# Side-chain swaps in a nanobody against a DUF1805 protein

Target, a protein containing DUF1805: MIEKKINFKNGVVTGYEIELPKTKLILARADKGFVMCGFLNILAADKFGEAACVVKGVSTIEDLLSGKIVEVSKSAEDLGVKTEMTGMAALEKFM

Starting nanobody, numbered sequentially along the chain: QVQLQESGGGLVQPGGSLRLSCAASGTDSSIFFMGWYRQAPGKERELVASIDPDGLIAYAESVEGRFTISRDNVKNTLYLQMNSLKPEDTAMYYCRDLIRKSWGQGTQVTVSS

Folding the sequences together gives this model.
Amino acid sequence: MIEKKINFKNGVVTGYEIELPKTKLILARADKGFVMCGFLNILAADKFGEAACVVKGVSTIEDLLSGKIVEVSKSAEDLGVKTEMTGMAALEKFM
Amino acid sequence: QVQLQESGGGLVQPGGSLRLSCAASGTDSSIFFMGWYRQAPGKERELVASIDPDGLIAYAESVEGRFTISRDNVKNTLYLQMNSLKPEDTAMYYCRDLIRKSWGQGTQVTVSS
Repeated sequence: MIEKKINFKNGVVTGYEIELPKTKLILARADKGFVMCGFLNILAADKFGEAACVVKGVSTIEDLLSGKIVEVSKSAEDLGVKTEMTGMAALEKFM
Repeated sequence: QVQLQESGGGLVQPGGSLRLSCAASGTDSSIFFMGWYRQAPGKERELVASIDPDGLIAYAESVEGRFTISRDNVKNTLYLQMNSLKPEDTAMYYCRDLIRKSWGQGTQVTVSS
């Protein structure tokens, strides 16, 4: 498991890479929400009220930062996150 | 297509400073989402700093307050100002275009007395 801390101007992002037998789980979180790889079920995030969004086609924490958001939970939308934003821009909204 | 070339590495004493440059060239040399990475002997390449198209900046925890990323969109050049250098900053430093997933060749930084 890889854990990294990344300092933004307004807060800290913690990123995780967890190896599975054939793939990785990849997630980056800030205080109010998180960006995750395509394993995230947005309906589950909505059920629990999590501010969450999805970037697909990623293999590293850094890929989440530069990748395009393709799904957004309602709580993430309320914080100003939209599809087509980068993961980095979404994490800034989650500070 | 973009080609990236780093420069400005060298040998410096602890506490010293260096400024790295990364010049972008090629048929589409615009630099929008860029990063500096480093690789120390025996370690994996790690993100040091990034700057997104809107100018949002992020730093690895280990360099916060000591390193400054910037870019010049007229010259298509990315910079890393490194201050208060420590022996643990010794590494090969790479420029990366995070959208095109292109790497530079690297420039060595060695911090040693």

All structures here, and every verdict on whether a swap strengthens, weakens or maintains binding, come from computation rather than measurement.

## CDR3 near the target's Asp63

The first variant is Lys101Met, in the binder's CDR3, where the lysine only grazes the target's Asp63. Computed binding goes down sharply, and the starting design remains the running best. The variant cannot be placed reliably on the target. Losing a positive charge near the aspartate may matter, though so light a contact hardly explains so large a drop.

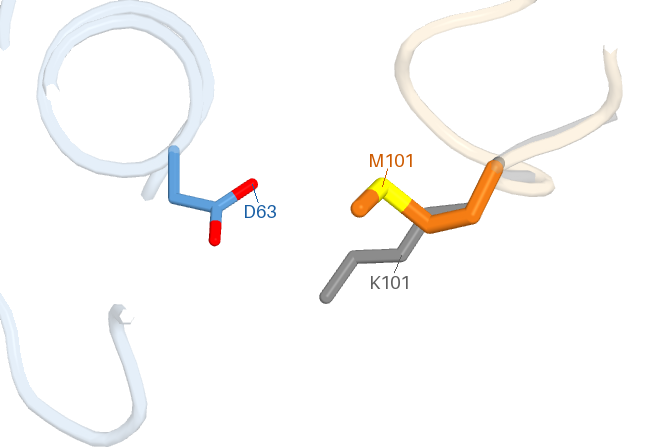
Lys101Met beside the target's Asp63, with the old side chain in gray, the new one in orange and target residues in blue. Each close-up shows one of several predicted models, with close polar atoms joined by dashes; the text counts only contacts that most of the models share.

## CDR2 and the target's strand and Met88 region

Tyr59Trp changes a CDR2 residue whose backbone hydrogen-bonds to the backbone of the target's Asn7. The swap is computed to be favorable and joins the running best. Tryptophan keeps that bond and also lies against the target's Asn7, Phe8 and Lys9, while the binder's Glu64 stops packing on Asn7. The larger ring probably helps by covering more of this stretch of the target.

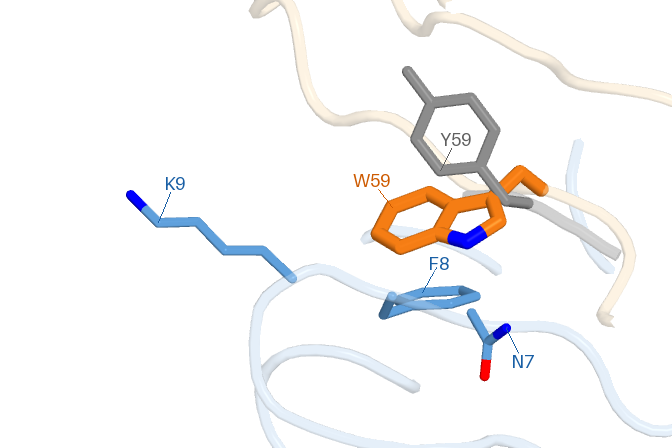
Tyr59Trp with the target's Asn7, Phe8 and Lys9.

Next door, Ala58Tyr replaces a methyl group that rests against the target's Phe8 and Met88. This is computed to be strongly unfavorable, so alanine stays. No dependable pose emerges, and a likely reason is that a space suited to alanine cannot hold an aromatic ring.

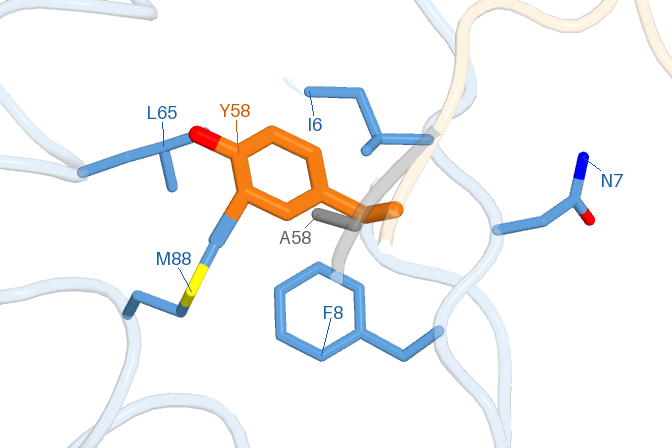
Ala58Tyr with the target's Ile6, Asn7, Phe8, Leu65 and Met88.

The binder's Leu56, also in CDR2, sits against the target's Met88 and Glu92. With Leu56Phe, computed binding goes down, and the swap is dropped. Phenylalanine only brushes those two residues, although the binder's Asp52 gains contact with Met88. The rigid ring seems to fit this surface less well than leucine.

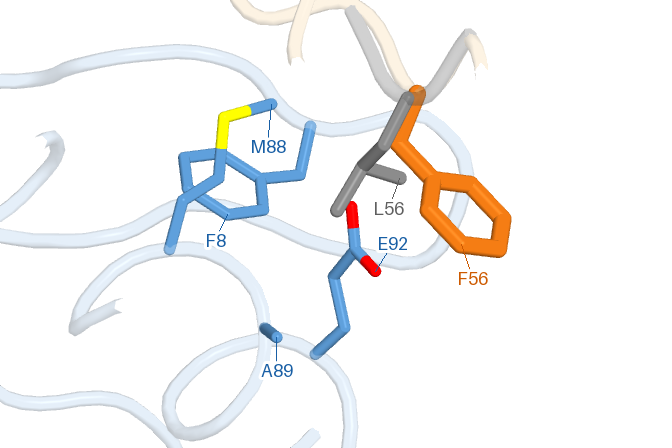
Leu56Phe with the target's Phe8, Met88, Ala89 and Glu92.

Asp52Leu alters a CDR2 residue in faint contact with the target's Thr86 and Met88. Computed binding falls steeply, and aspartate is kept. The variant has no trustworthy pose, and the old contacts offer little explanation. Aspartate may help shape the binder's own loop, as short polar side chains often do.

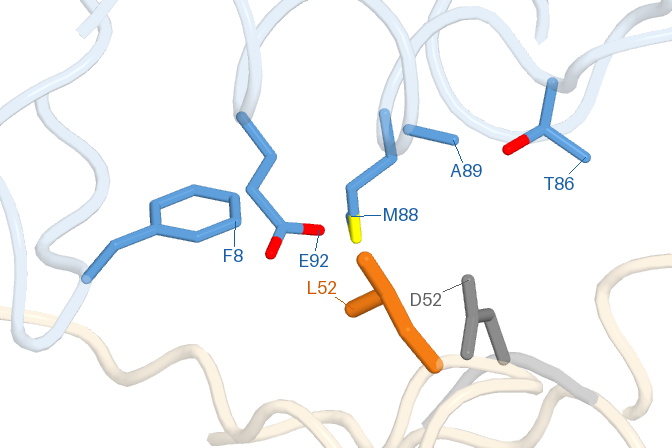
Asp52Leu with the target's Phe8, Thr86, Met88, Ala89 and Glu92.

## CDR1 and CDR3 around the target's Ser66

In CDR1, the binder's Phe33 spans the target's Leu65, Ser66, Thr86 and Met88. Phe33His is computed to be unfavorable and is not carried forward. Histidine retains only the Ser66 contact. Elsewhere, the binder's Asp52 settles against Met88 and its Leu56 against the target's Ala89, but these gains apparently cannot make up for a smaller, more polar ring on a largely nonpolar patch.

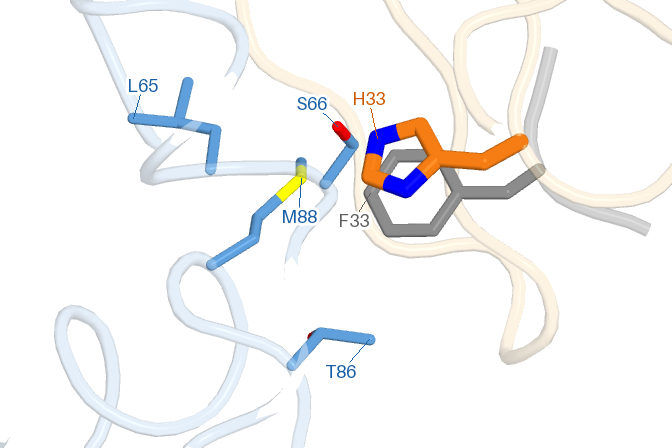
Phe33His with the target's Leu65, Ser66, Thr86 and Met88.

Leu98Arg puts a long, charged side chain in CDR3, where leucine leans on the target's Ser66. Computed binding goes far down, leaving the running best unchanged. The variant's placement is too uncertain to read contacts from. Arginine may be too bulky here, or its charge too costly to bury.

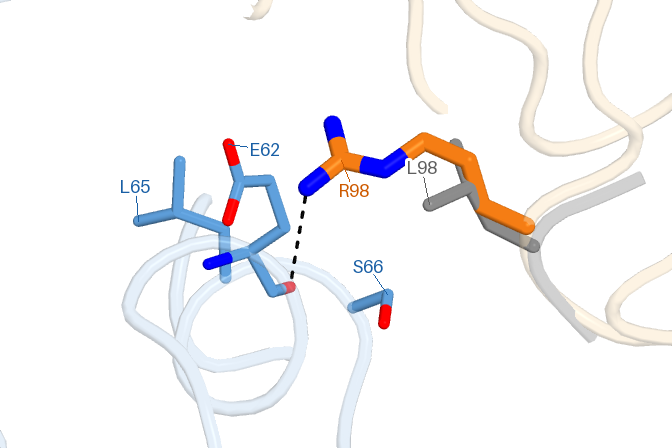
Leu98Arg with the target's Glu62, Leu65 and Ser66.

## CDR2 facing the target's Glu92

Leu56Arg returns to the binder leucine that lies against the target's Met88 and Glu92. The swap is computed to be strongly favorable, and the running best now carries Arg56 along with Trp59. Arginine keeps both contacts, adds the target's Ala89 and forms a salt bridge with Glu92. The binder's Asp52 also packs against Met88. Arginine likely suits this helix because its hydrocarbon stem can cover nonpolar surface while its tip pairs with the acid.

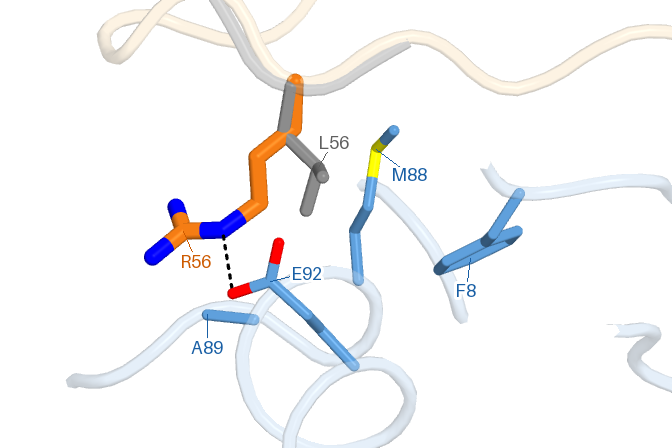
Leu56Arg with the target's Phe8, Met88, Ala89 and Glu92.

## The patch around the target's Leu65 and Ser66

Phe33Met offers a flexible hydrophobic chain in place of the ring that covers the target's Leu65, Ser66, Thr86 and Met88. Computed binding goes down, so phenylalanine stays. Methionine reaches Ser66 and Met88 but misses the other two, which suggests that hydrophobicity without the ring's breadth is not enough.

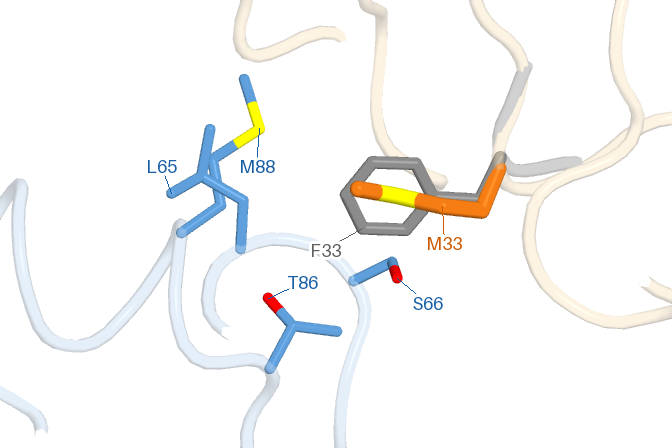
Phe33Met with the target's Leu65, Ser66, Thr86 and Met88.

Phe33Leu puts a branched side chain over the same patch. It too is computed to be unfavorable and is set aside. Leucine holds only the target's Ser66, and the binder's Asp52 loses its packing on the target's Met88. Leucine is probably too short to bridge the patch.

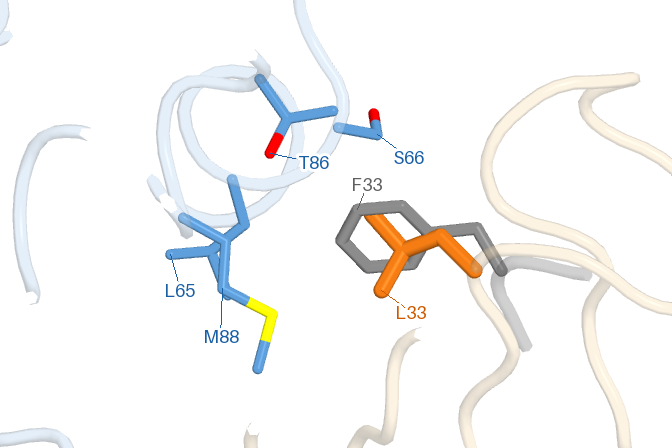
Phe33Leu with the target's Leu65, Ser66, Thr86 and Met88.

Leu98Ser shrinks the CDR3 residue that rests on the target's Ser66. Computed binding goes up, and Ser98 enters the running best. Serine scarcely touches Ser66, so new contacts do not explain the gain. Taken with the arginine variant, it suggests that this position prefers little bulk.

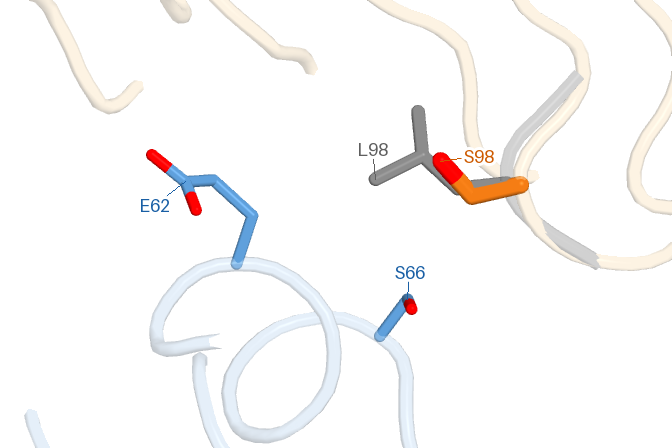
Leu98Ser with the target's Glu62 and Ser66.

Phe33Asp places a short acid where the binder's ring meets the target's Leu65, Ser66, Thr86 and Met88. The result is a large fall in computed binding, and Phe33 is retained. Only a faint contact with Ser66 remains. Aspartate likely pays twice, giving up the ring's packing and bringing a charge to a patch with no positive partner.

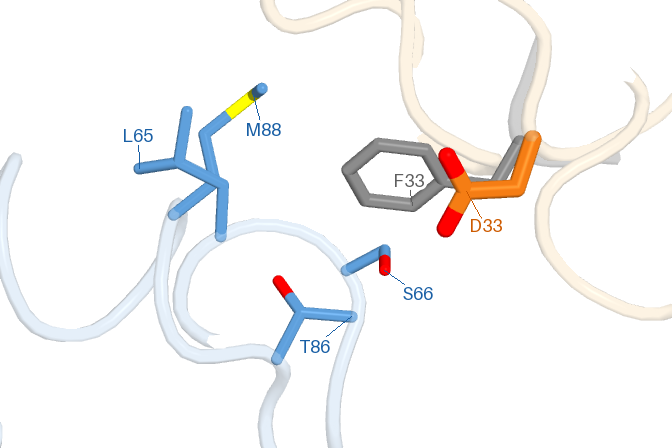
Phe33Asp with the target's Leu65, Ser66, Thr86 and Met88.

## CDR2 around the target's Met88

Ser50Leu enlarges a CDR2 residue that just reaches the target's Met88. Computed binding is essentially unchanged, and the running best keeps serine. Leucine packs against the target's Leu65, and the binder's Leu47 picks up the target's Ile6, but the binder's Asp52 and Arg56 both lose their packing on Met88. The gains and losses appear to cancel.

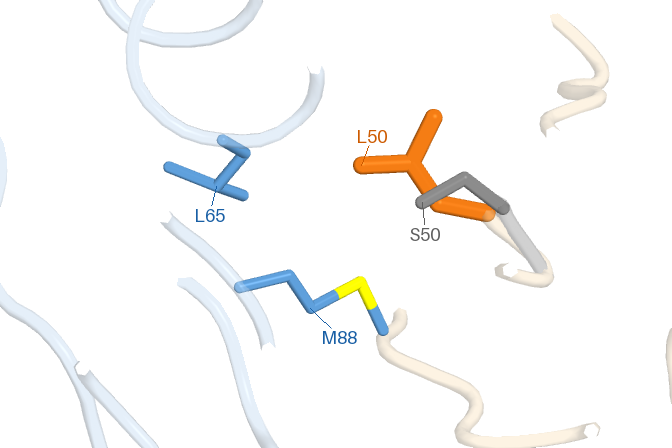
Ser50Leu with the target's Leu65 and Met88.

Arg56Glu reverses the charge of the binder residue that covers the target's Met88 and Ala89 and pairs with its Glu92. The reversal is computed to be highly unfavorable and is discarded. Glutamate still touches Glu92, but two negative charges now sit close together and the other packing is gone. Repulsion in place of attraction probably accounts for much of the loss.

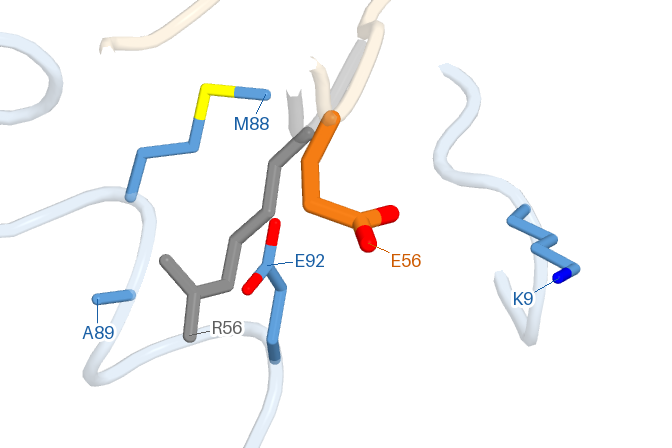
Arg56Glu with the target's Lys9, Met88, Ala89 and Glu92.

Arg56Val exchanges the same salt-bridging arginine for a small, neutral side chain. Computed binding goes down, and arginine stays. Valine contacts the target's Phe8, Met88 and Glu92, while the binder's Asp52 gains a hydrogen bond to the target's Thr86 and its Ala58 packs on Met88. These additions seem not to replace the salt bridge. Valine costs less than glutamate, as expected if charge matters here.

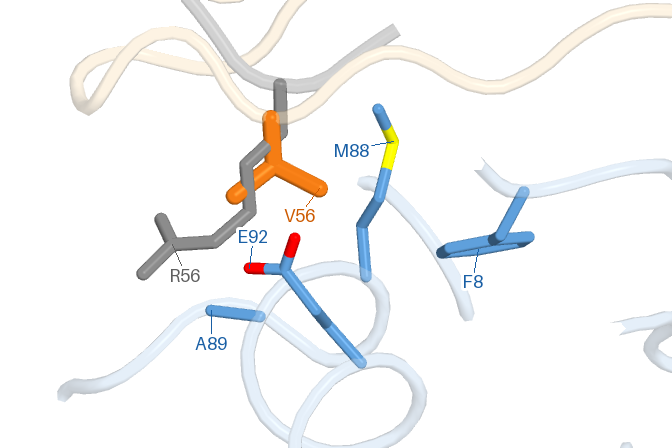
Arg56Val with the target's Phe8, Met88, Ala89 and Glu92.

## The CDR3 edge

Ile99Leu reshapes a binder side chain that only skims the target's Ser66. The swap is computed to be about neutral and is not adopted. Leucine makes no consistent contact with the target, so this position probably contributes little directly.

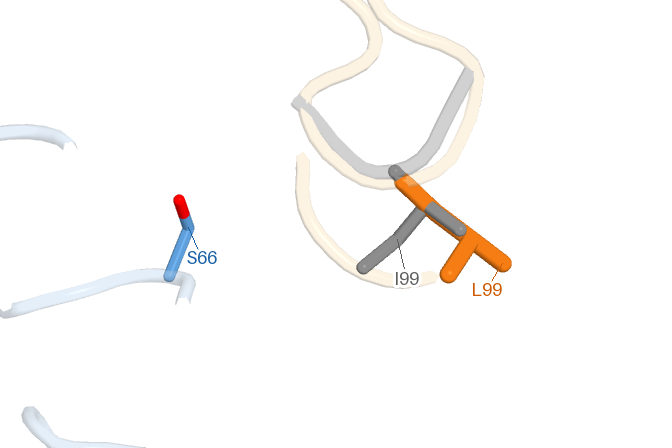
Ile99Leu with the target's Ser66.

## The interface as a whole

The best design overall carries Leu56Arg, Tyr59Trp and Leu98Ser. Its computed binding is far above that of the starting nanobody, and its interface is predicted with confidence.

Final sequence: QVQLQESGGGLVQPGGSLRLSCAASGTDSSIFFMGWYRQAPGKERELVASIDPDGRIAWAESVEGRFTISRDNVKNTLYLQMNSLKPEDTAMYYCRDSIRKSWGQGTQVTVSS

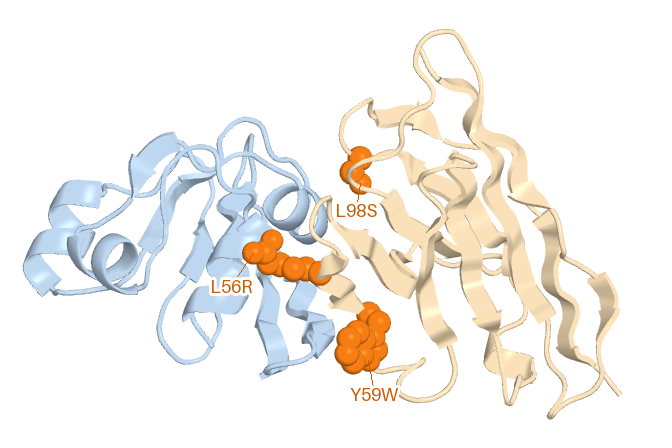
The final complex, with the target in pale blue, the binder in pale orange and the side chains that differ from the start as orange spheres.

The predictions favor a binder with three main anchors. At position 33, a broad, nonpolar aromatic ring covers the target's Leu65, Ser66, Thr86 and Met88, and phenylalanine outperforms every replacement tried. At 56, a long, positive side chain lies over the target's Met88 and Ala89 and pairs with its Glu92. At 59, tryptophan covers the target's Asn7 through Lys9 while keeping the backbone hydrogen bond.

The binder's framework supports these anchors, with Tyr37 and Leu47 against the target's Glu62 and Glu64 hydrogen-bonded to the target's Asn7, though none of these was varied. Elsewhere on the binder, the predictions favor small residues at 58 and 98 and keeping Asp52 and Lys101, while leucine makes little difference at 50 or 99. They argue against an acid at 33 or 56, a smaller side chain at 33, an aromatic ring at 56 or 58, and arginine at 98.